# Side-chain substitutions in a minibinder against a Methylobacterium protein

The target is the Activator of Hsp90 ATPase homologue 1/2-like C-terminal domain-containing protein from Methylobacterium.

Target sequence: MIQIVPVVVLKHVVRAPHPDVFRAWTDPLLIMRWLAPGASVMELAETDLRVGGAFLLRRRDPDGASHSVTGHYEEIRRGHSLHQTWTYEGPNPLLRIGETLIHVDLLSVGDRATEITLTHRRIVSADVRNAYREDWRSCFSKLQAALA

Starting binder: MSDDDSRRRPLASIAQTLELPSGARARLRVSLTTDIEDGSLRFRVDVKLDDPDATLTDADFDVIARFARAAMDVLADVARRQ

Computed backbone of the complex, before any changes:
């Protein structure tokens, strides 16, 4: 029996070794460069990278709208995987669904590339999953440049 | 907080918790603020130690300085985009 699980799964390959990709997800200096979709600008990135540590991200759209994400880290395998909660607060009511979970898994592809698998869970609405998928794709389009 | 701090609104911030070379654990925060009336920009660097009695070494201060300079560059770029 095949059971459909309501989850967003995205795979993306970047030309960087997996420790550098892990740093892009965890170092707020790098987060500021890529972890905002579209024309949004990340203006706040605060992290405490330990199990139970909190993070806070805030981005601003060109029209001035502000969006925040808060959460905490649940599992950390440095250079390899990261599990964290993900709670959106902002003017987009579609995304105000409470606490969600993301899993980031990094797999080496040769010496100089990494496949990222992003899994985003606890999203029961297909419309919300599609919105997150589009946002993640947009963020990923910025990631290679942030790692240069 | 001083009267100068009450006249400033935060625009952007970067913070990271690090283990410094000495083994001391610290939360480093760099904030960009603007004066409410004239719009002038100021960076603020805050360091909070897990052990407030820890004595920082020169190597620790080098790490803090490098973080602050990198964070200021990123925050200045954010300000130019606003």

Nothing here is measured: every structure and every outcome is a computed prediction.

## The binder's first strand and helix

Once Q16E + D46R + V78L is introduced, predicted binding becomes far weaker. In the starting binder, Gln16 rests against target Pro28, helix residue Val78 meets target Val41 and Glu43, and Asp46 has no steady contact. The candidate cannot be placed reliably on the target. A charge beside nonpolar Pro28 or extra bulk on the helix could be responsible, and the starting design remains the parent sequence.

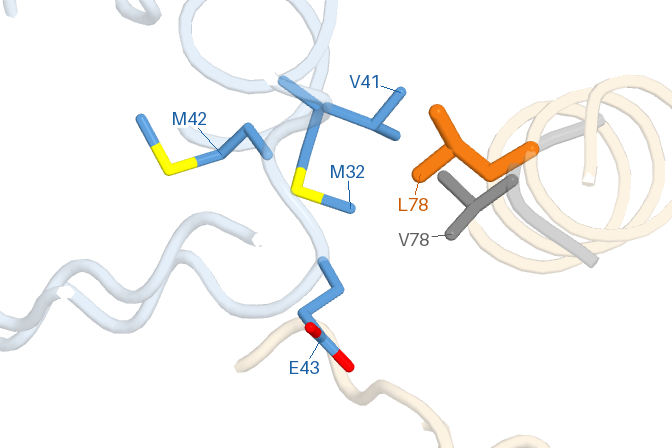
V78L laid onto the parent's pose near target Met32, Val41, Met42 and Glu43, with the old side chain gray, the new one orange and target residues blue. In every panel, a dashed line is a polar contact in that particular model; some don't hold up in repeat predictions, and the text doesn't count them.

Scoring S13A + E19Q + V78A suggests much poorer binding. Binder Ala13 keeps the backbone hydrogen bonds to target Glu43 and Ala45, but loses serine's contact with Leu44 and hydrogen bond to Glu46. Binder Ala78 no longer reaches target Val41 or Glu43, and binder Arg27 loses its salt bridge to target Glu46. Position 19 has no steady contact either way, so trimming two interface side chains is the likelier cause.

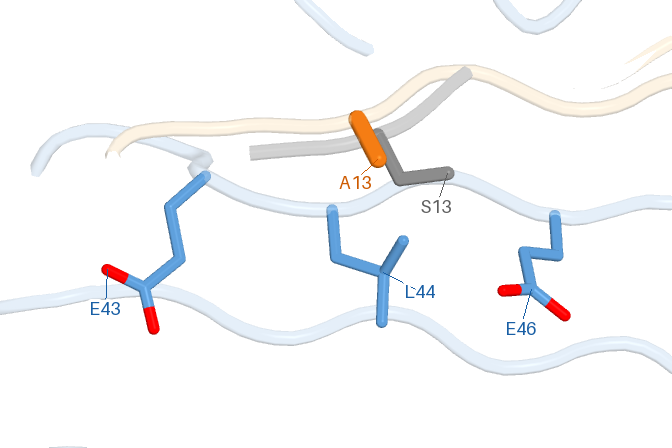
S13A beside target Glu43, Leu44 and Glu46.

Bearing S13A + I14K + A70V, the binder is predicted to bind far less strongly. Its Ile14 normally sits against target Pro28, Leu29 and Met32, a hydrophobic patch on a helix. The candidate adopts a different pose, with Ala13 facing that patch, Lys14 lying against target Leu44 and Val70 out of contact. The patch plausibly rejects the charged lysine, though that substitution is not isolated.

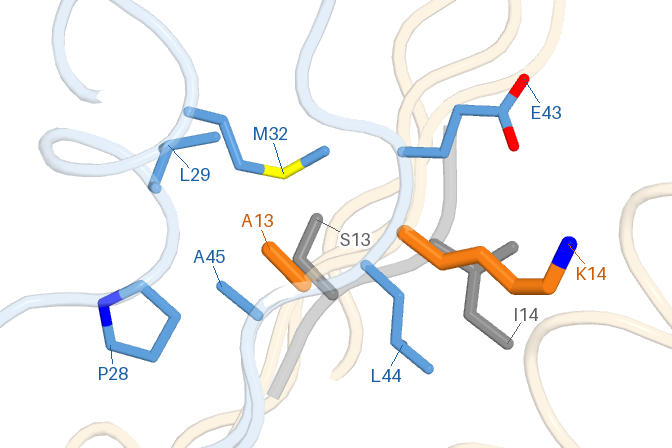
S13A + I14K, with the old binder laid onto the new pose, near target Pro28, Leu29, Met32 and Leu44.

With S13M + D50E introduced, the design becomes a tighter predicted binder. Met13 keeps the backbone bonds to target Glu43 and Ala45 and the contact with Leu44, while giving up the hydrogen bond to Glu46. In a binder loop, Glu50 forms a salt bridge with target Arg50 that the shorter aspartate does not make. Binder Arg25 also gains contact with Arg50, while binder Arg29 loses its salt bridge to target Glu46. Either a greasier partner for Leu44 or the new charge pair could explain the gain, and both substitutions enter the parent sequence.

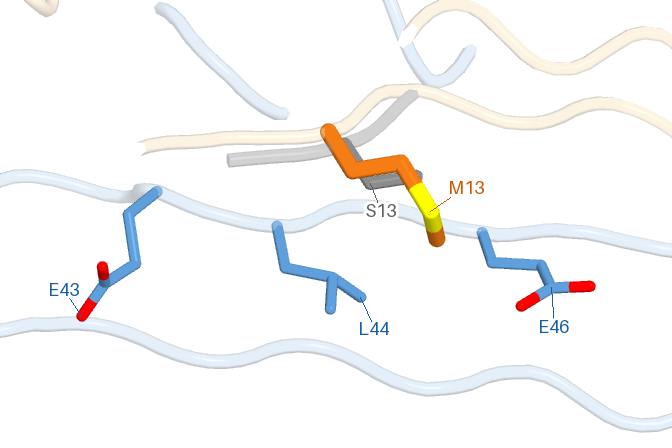
S13M beside target Glu43, Leu44 and Glu46.

## Around the target's helix and neighbouring strand

Scoring D38T + A70E + Q82M points to much poorer binding. In the parent sequence, Ala70 lies against target Leu29, Gln82 only grazes target Val41 and Glu43, and Asp38 has no steady partner. No dependable complex emerges. Pressing a carboxylate against leucine is a reasonable suspect, but the other substitutions may contribute.

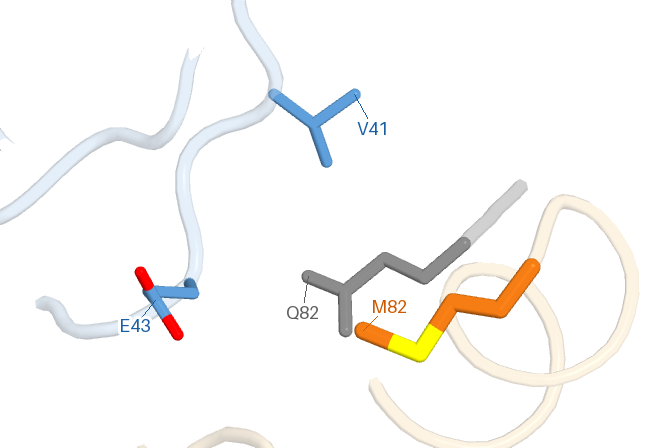
Q82M laid onto the parent's pose near target Val41 and Glu43.

Carrying I14T + A15E + R25Y, the binder is expected to bind far less strongly. Its placement is uncertain, but each substitution has a plausible cost. Thr14 offers the hydrophobic patch less nonpolar surface, Glu15 puts an acid where alanine contacts target Glu46, and Tyr25 cannot replace arginine's salt bridge to target Asp48.

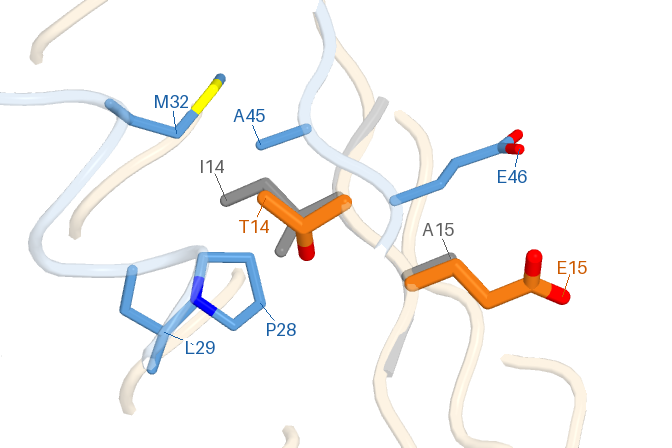
I14T + A15E with target Pro28, Leu29, Met32, Ala45 and Glu46.

Once L11Y + A71L is introduced, modelled binding becomes much weaker. Binder Leu11 and Ala71 only brush target Glu43 and Leu29, respectively, and the candidate has no reliable bound arrangement. Such light contacts do not explain the result, although the larger side chains may not fit.

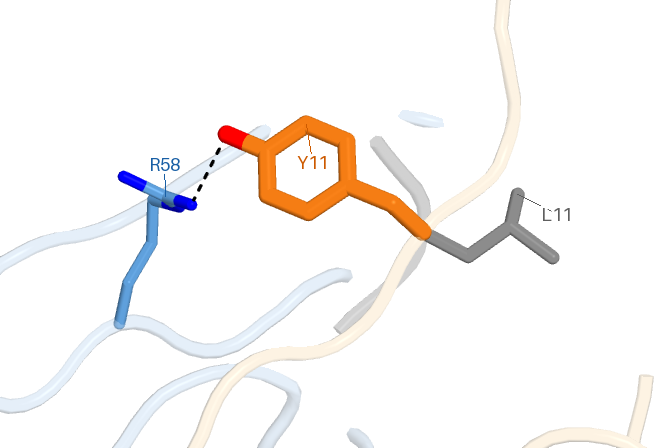
L11Y with target Arg58.

Scoring T17P + A70R suggests far poorer binding. Binder Pro17 still touches target Asp48 but loses the backbone hydrogen bond to Thr47, consistent with proline lacking an amide hydrogen. Binder Arg70 keeps contact with target Leu29 while bringing its positive charge near target Arg23. Binder Arg25 also loses its hold on target Asp48 and Arg50. Disrupted strand pairing and charge repulsion may both contribute.

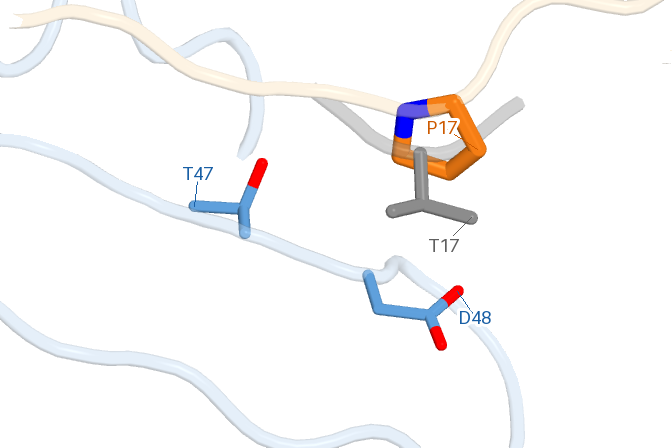
T17P beside target Thr47 and Asp48.

Bearing M13W + I14K + R27F, the binder is predicted to hold the target much less strongly. No trustworthy pose results. Lysine again replaces the isoleucine that covers the hydrophobic patch, Phe27 cannot make arginine's salt bridge to target Glu46, and Trp13 adds bulk where methionine meets target Leu44. Every candidate that replaces Ile14 fares badly, though always alongside other substitutions.

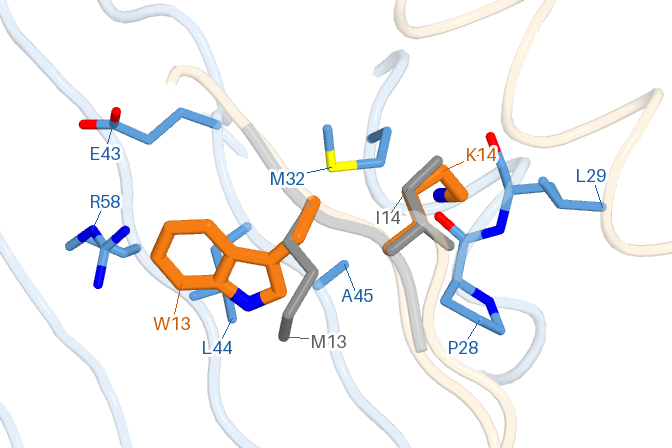
M13W + I14K laid onto the parent's pose near target Pro28, Leu29, Met32 and Leu44.

With L11K + A70V introduced, predicted binding is neither appreciably tighter nor weaker. Binder Lys11 skims target Glu43 as leucine does, Val70 preserves the contact with target Leu29, and Gln82 gains a hydrogen bond to target Glu43. Position 70 therefore seems to accept a slightly larger nonpolar residue, which shifts suspicion for the earlier S13A + I14K + A70V result toward its strand substitutions. The parent sequence stays as it is.

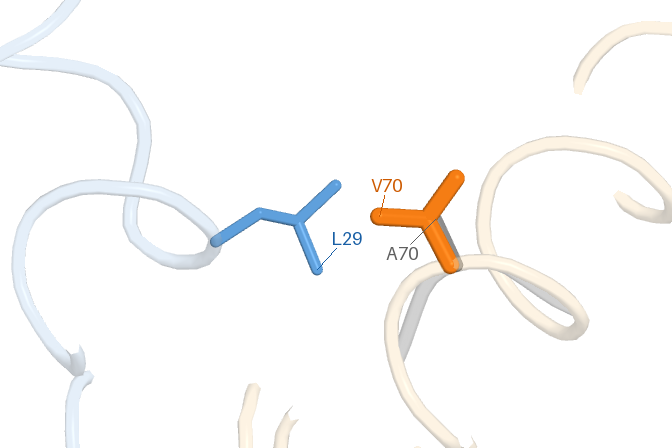
A70V beside target Leu29.

## Binder position 17 and target Glu46 to Asp48

Scoring T17H + D35H + D73A suggests better binding. Binder His17 keeps threonine's backbone bond to target Thr47 and its contact with Asp48, and now also lies against Glu46 and hydrogen-bonds to it. An imidazole that can donate a hydrogen bond suits this acidic stretch. Binder positions 35 and 73 have no steady contact before or after, but removing two acids could ease the approach to an acidic site. All three substitutions join the parent sequence.

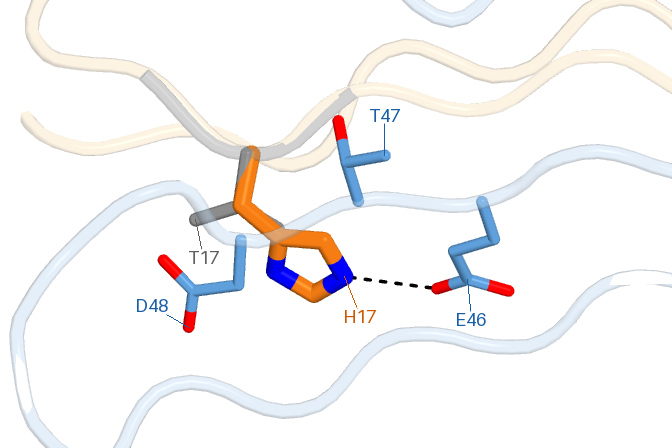
T17H beside target Glu46, Thr47 and Asp48.

Bearing H17T + R29A, the binder binds with about the same predicted strength. Thr17 gives up the contacts with target Glu46 while retaining those with Thr47 and Asp48, and binder Arg29 has no steady contact left to lose. Unless R29A offsets a loss, histidine is not essential, so it cannot take sole credit for the preceding gain. The parent sequence keeps His17 and Arg29.

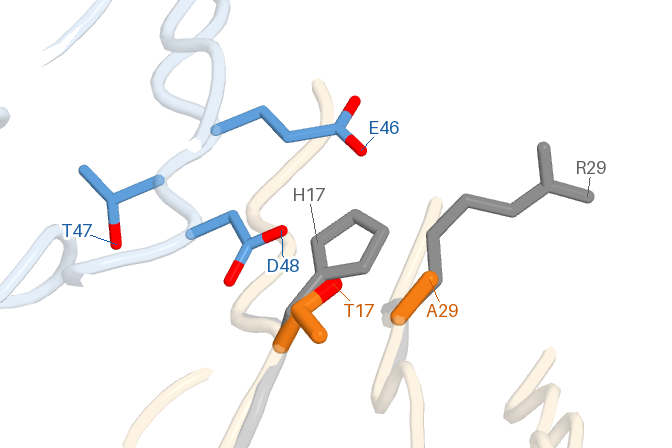
H17T + R29A with target Glu46, Thr47 and Asp48.

Once H17T + Q82M is introduced, the design becomes a far weaker binder in the prediction. The pose shifts, and neither new residue holds a steady contact. Binder Arg27 loses its salt bridge to target Glu46, and binder Ala70 leaves target Leu29. Since Thr17 is tolerated in other candidates, suspicion falls on Q82M or the combination, although Gln82's faint contacts do not explain so large an effect.

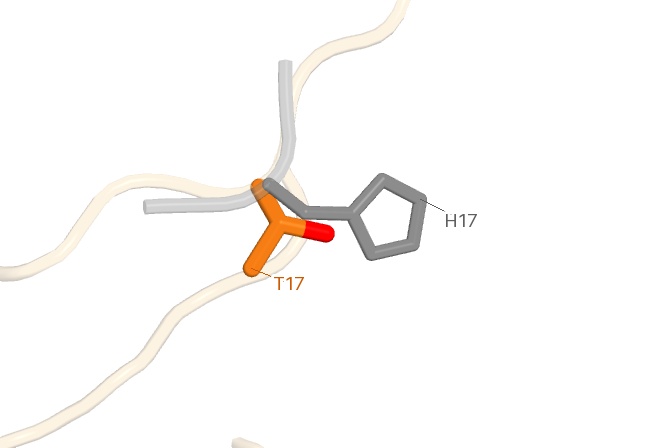
H17T with the old binder laid onto the new pose and no target residue near enough to draw.

Scoring M13P + H17T + Q82R indicates much poorer binding. The candidate has no well-defined position on the target. Binder Met13 pairs its backbone with target Glu43 and Ala45, and proline would be expected to disrupt that pairing. Losing His17's contacts or replacing the lightly engaged Gln82 may add to the damage.

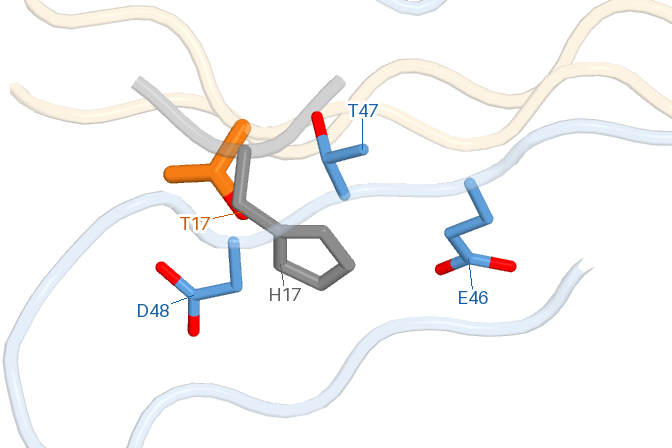
H17T laid onto the parent's pose near target Glu46, Thr47 and Asp48.

Carrying H17N + R25V + V78M, the binder is computed to bind far less strongly. Asn17 keeps the backbone bond to target Thr47 and hydrogen-bonds to Asp48 instead of Glu46. Met78 settles against target Val41, which valine only grazes in the parent sequence. Val25 loses both the salt bridge to target Asp48 and the contact with Arg50, making it the most obvious suspect, though not an isolated one.

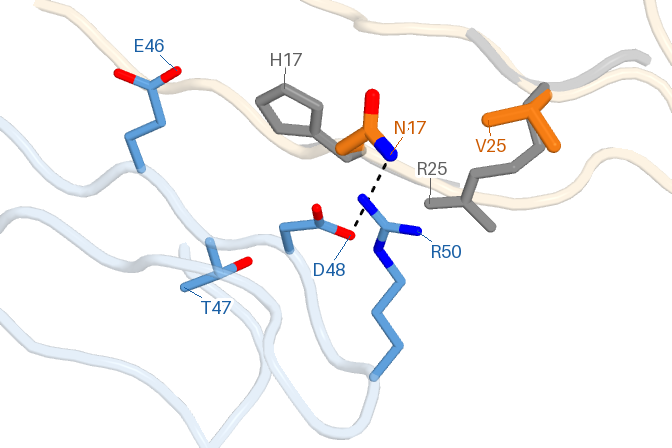
H17N + R25V with target Glu46, Thr47, Asp48 and Arg50.

With Q16L + H17Y + A71P introduced, expected binding becomes much weaker. The candidate cannot be positioned with confidence. Proline at binder position 71 probably distorts the helix facing target Leu29. Leu16 and Tyr17 also change the partners of target Pro28 and Glu46, and these effects cannot be separated.

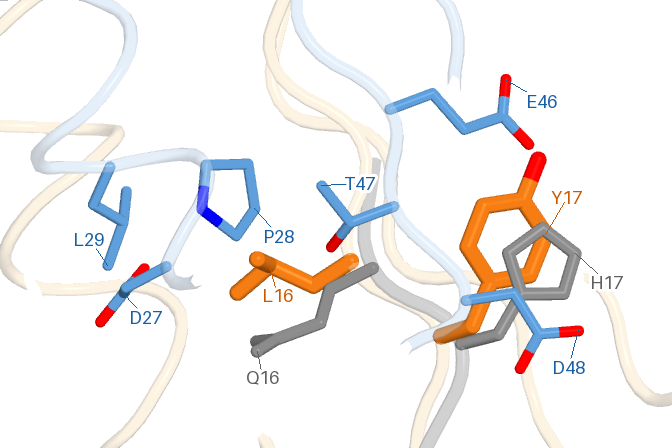
Q16L + H17Y laid onto the parent's pose near target Pro28, Glu46, Thr47 and Asp48.

## The interface as a whole

The best design carries S13M + T17H + D35H + D50E + D73A. It is predicted to bind far better than the starting binder, with a confidently modelled interface.

Final binder: MSDDDSRRRPLAMIAQHLELPSGARARLRVSLTTHIEDGSLRFRVDVKLEDPDATLTDADFDVIARFARAAMAVLADVARRQ

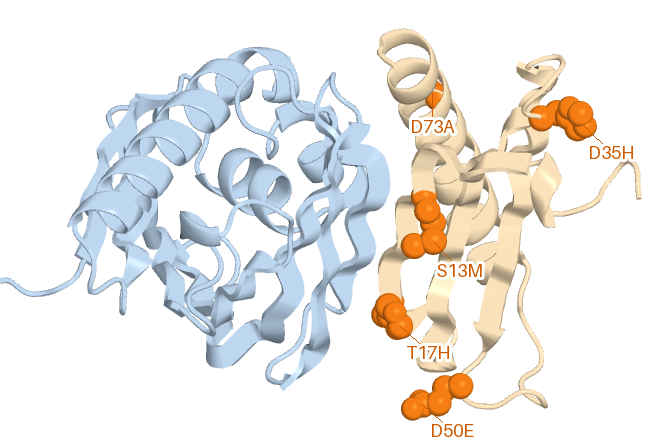
The whole final complex, with the target pale blue, the binder pale orange and side chains that differ from the start as orange spheres.

The predictions favor a binder strand whose positions 13, 15 and 17 pair backbone to backbone with target Glu43, Ala45 and Thr47. Methionine suits position 13 beside target Leu44, alanine fits at 15, and either histidine or threonine can serve at 17. The target's Pro28, Leu29 and Met32 patch calls for nonpolar cover, supplied by binder Ile14, Phe67, Val74 and an alanine or valine at 70. Target Asp48 and Glu46 favor positive partners, here binder Arg25 and Arg27. Binder Arg29 appears dispensable, and binder Glu50's salt bridge is not among the final design's steady contacts.

The predictions disfavor proline in the pairing strand or the helix, charged residues at binder positions 14 and 70, added acids at 15 and 16, and removal of Arg25 or Arg27. Replacing binder Val78 or Gln82 also consistently accompanies poorer predicted binding. Because every candidate combines substitutions, each of these preferences is an inference.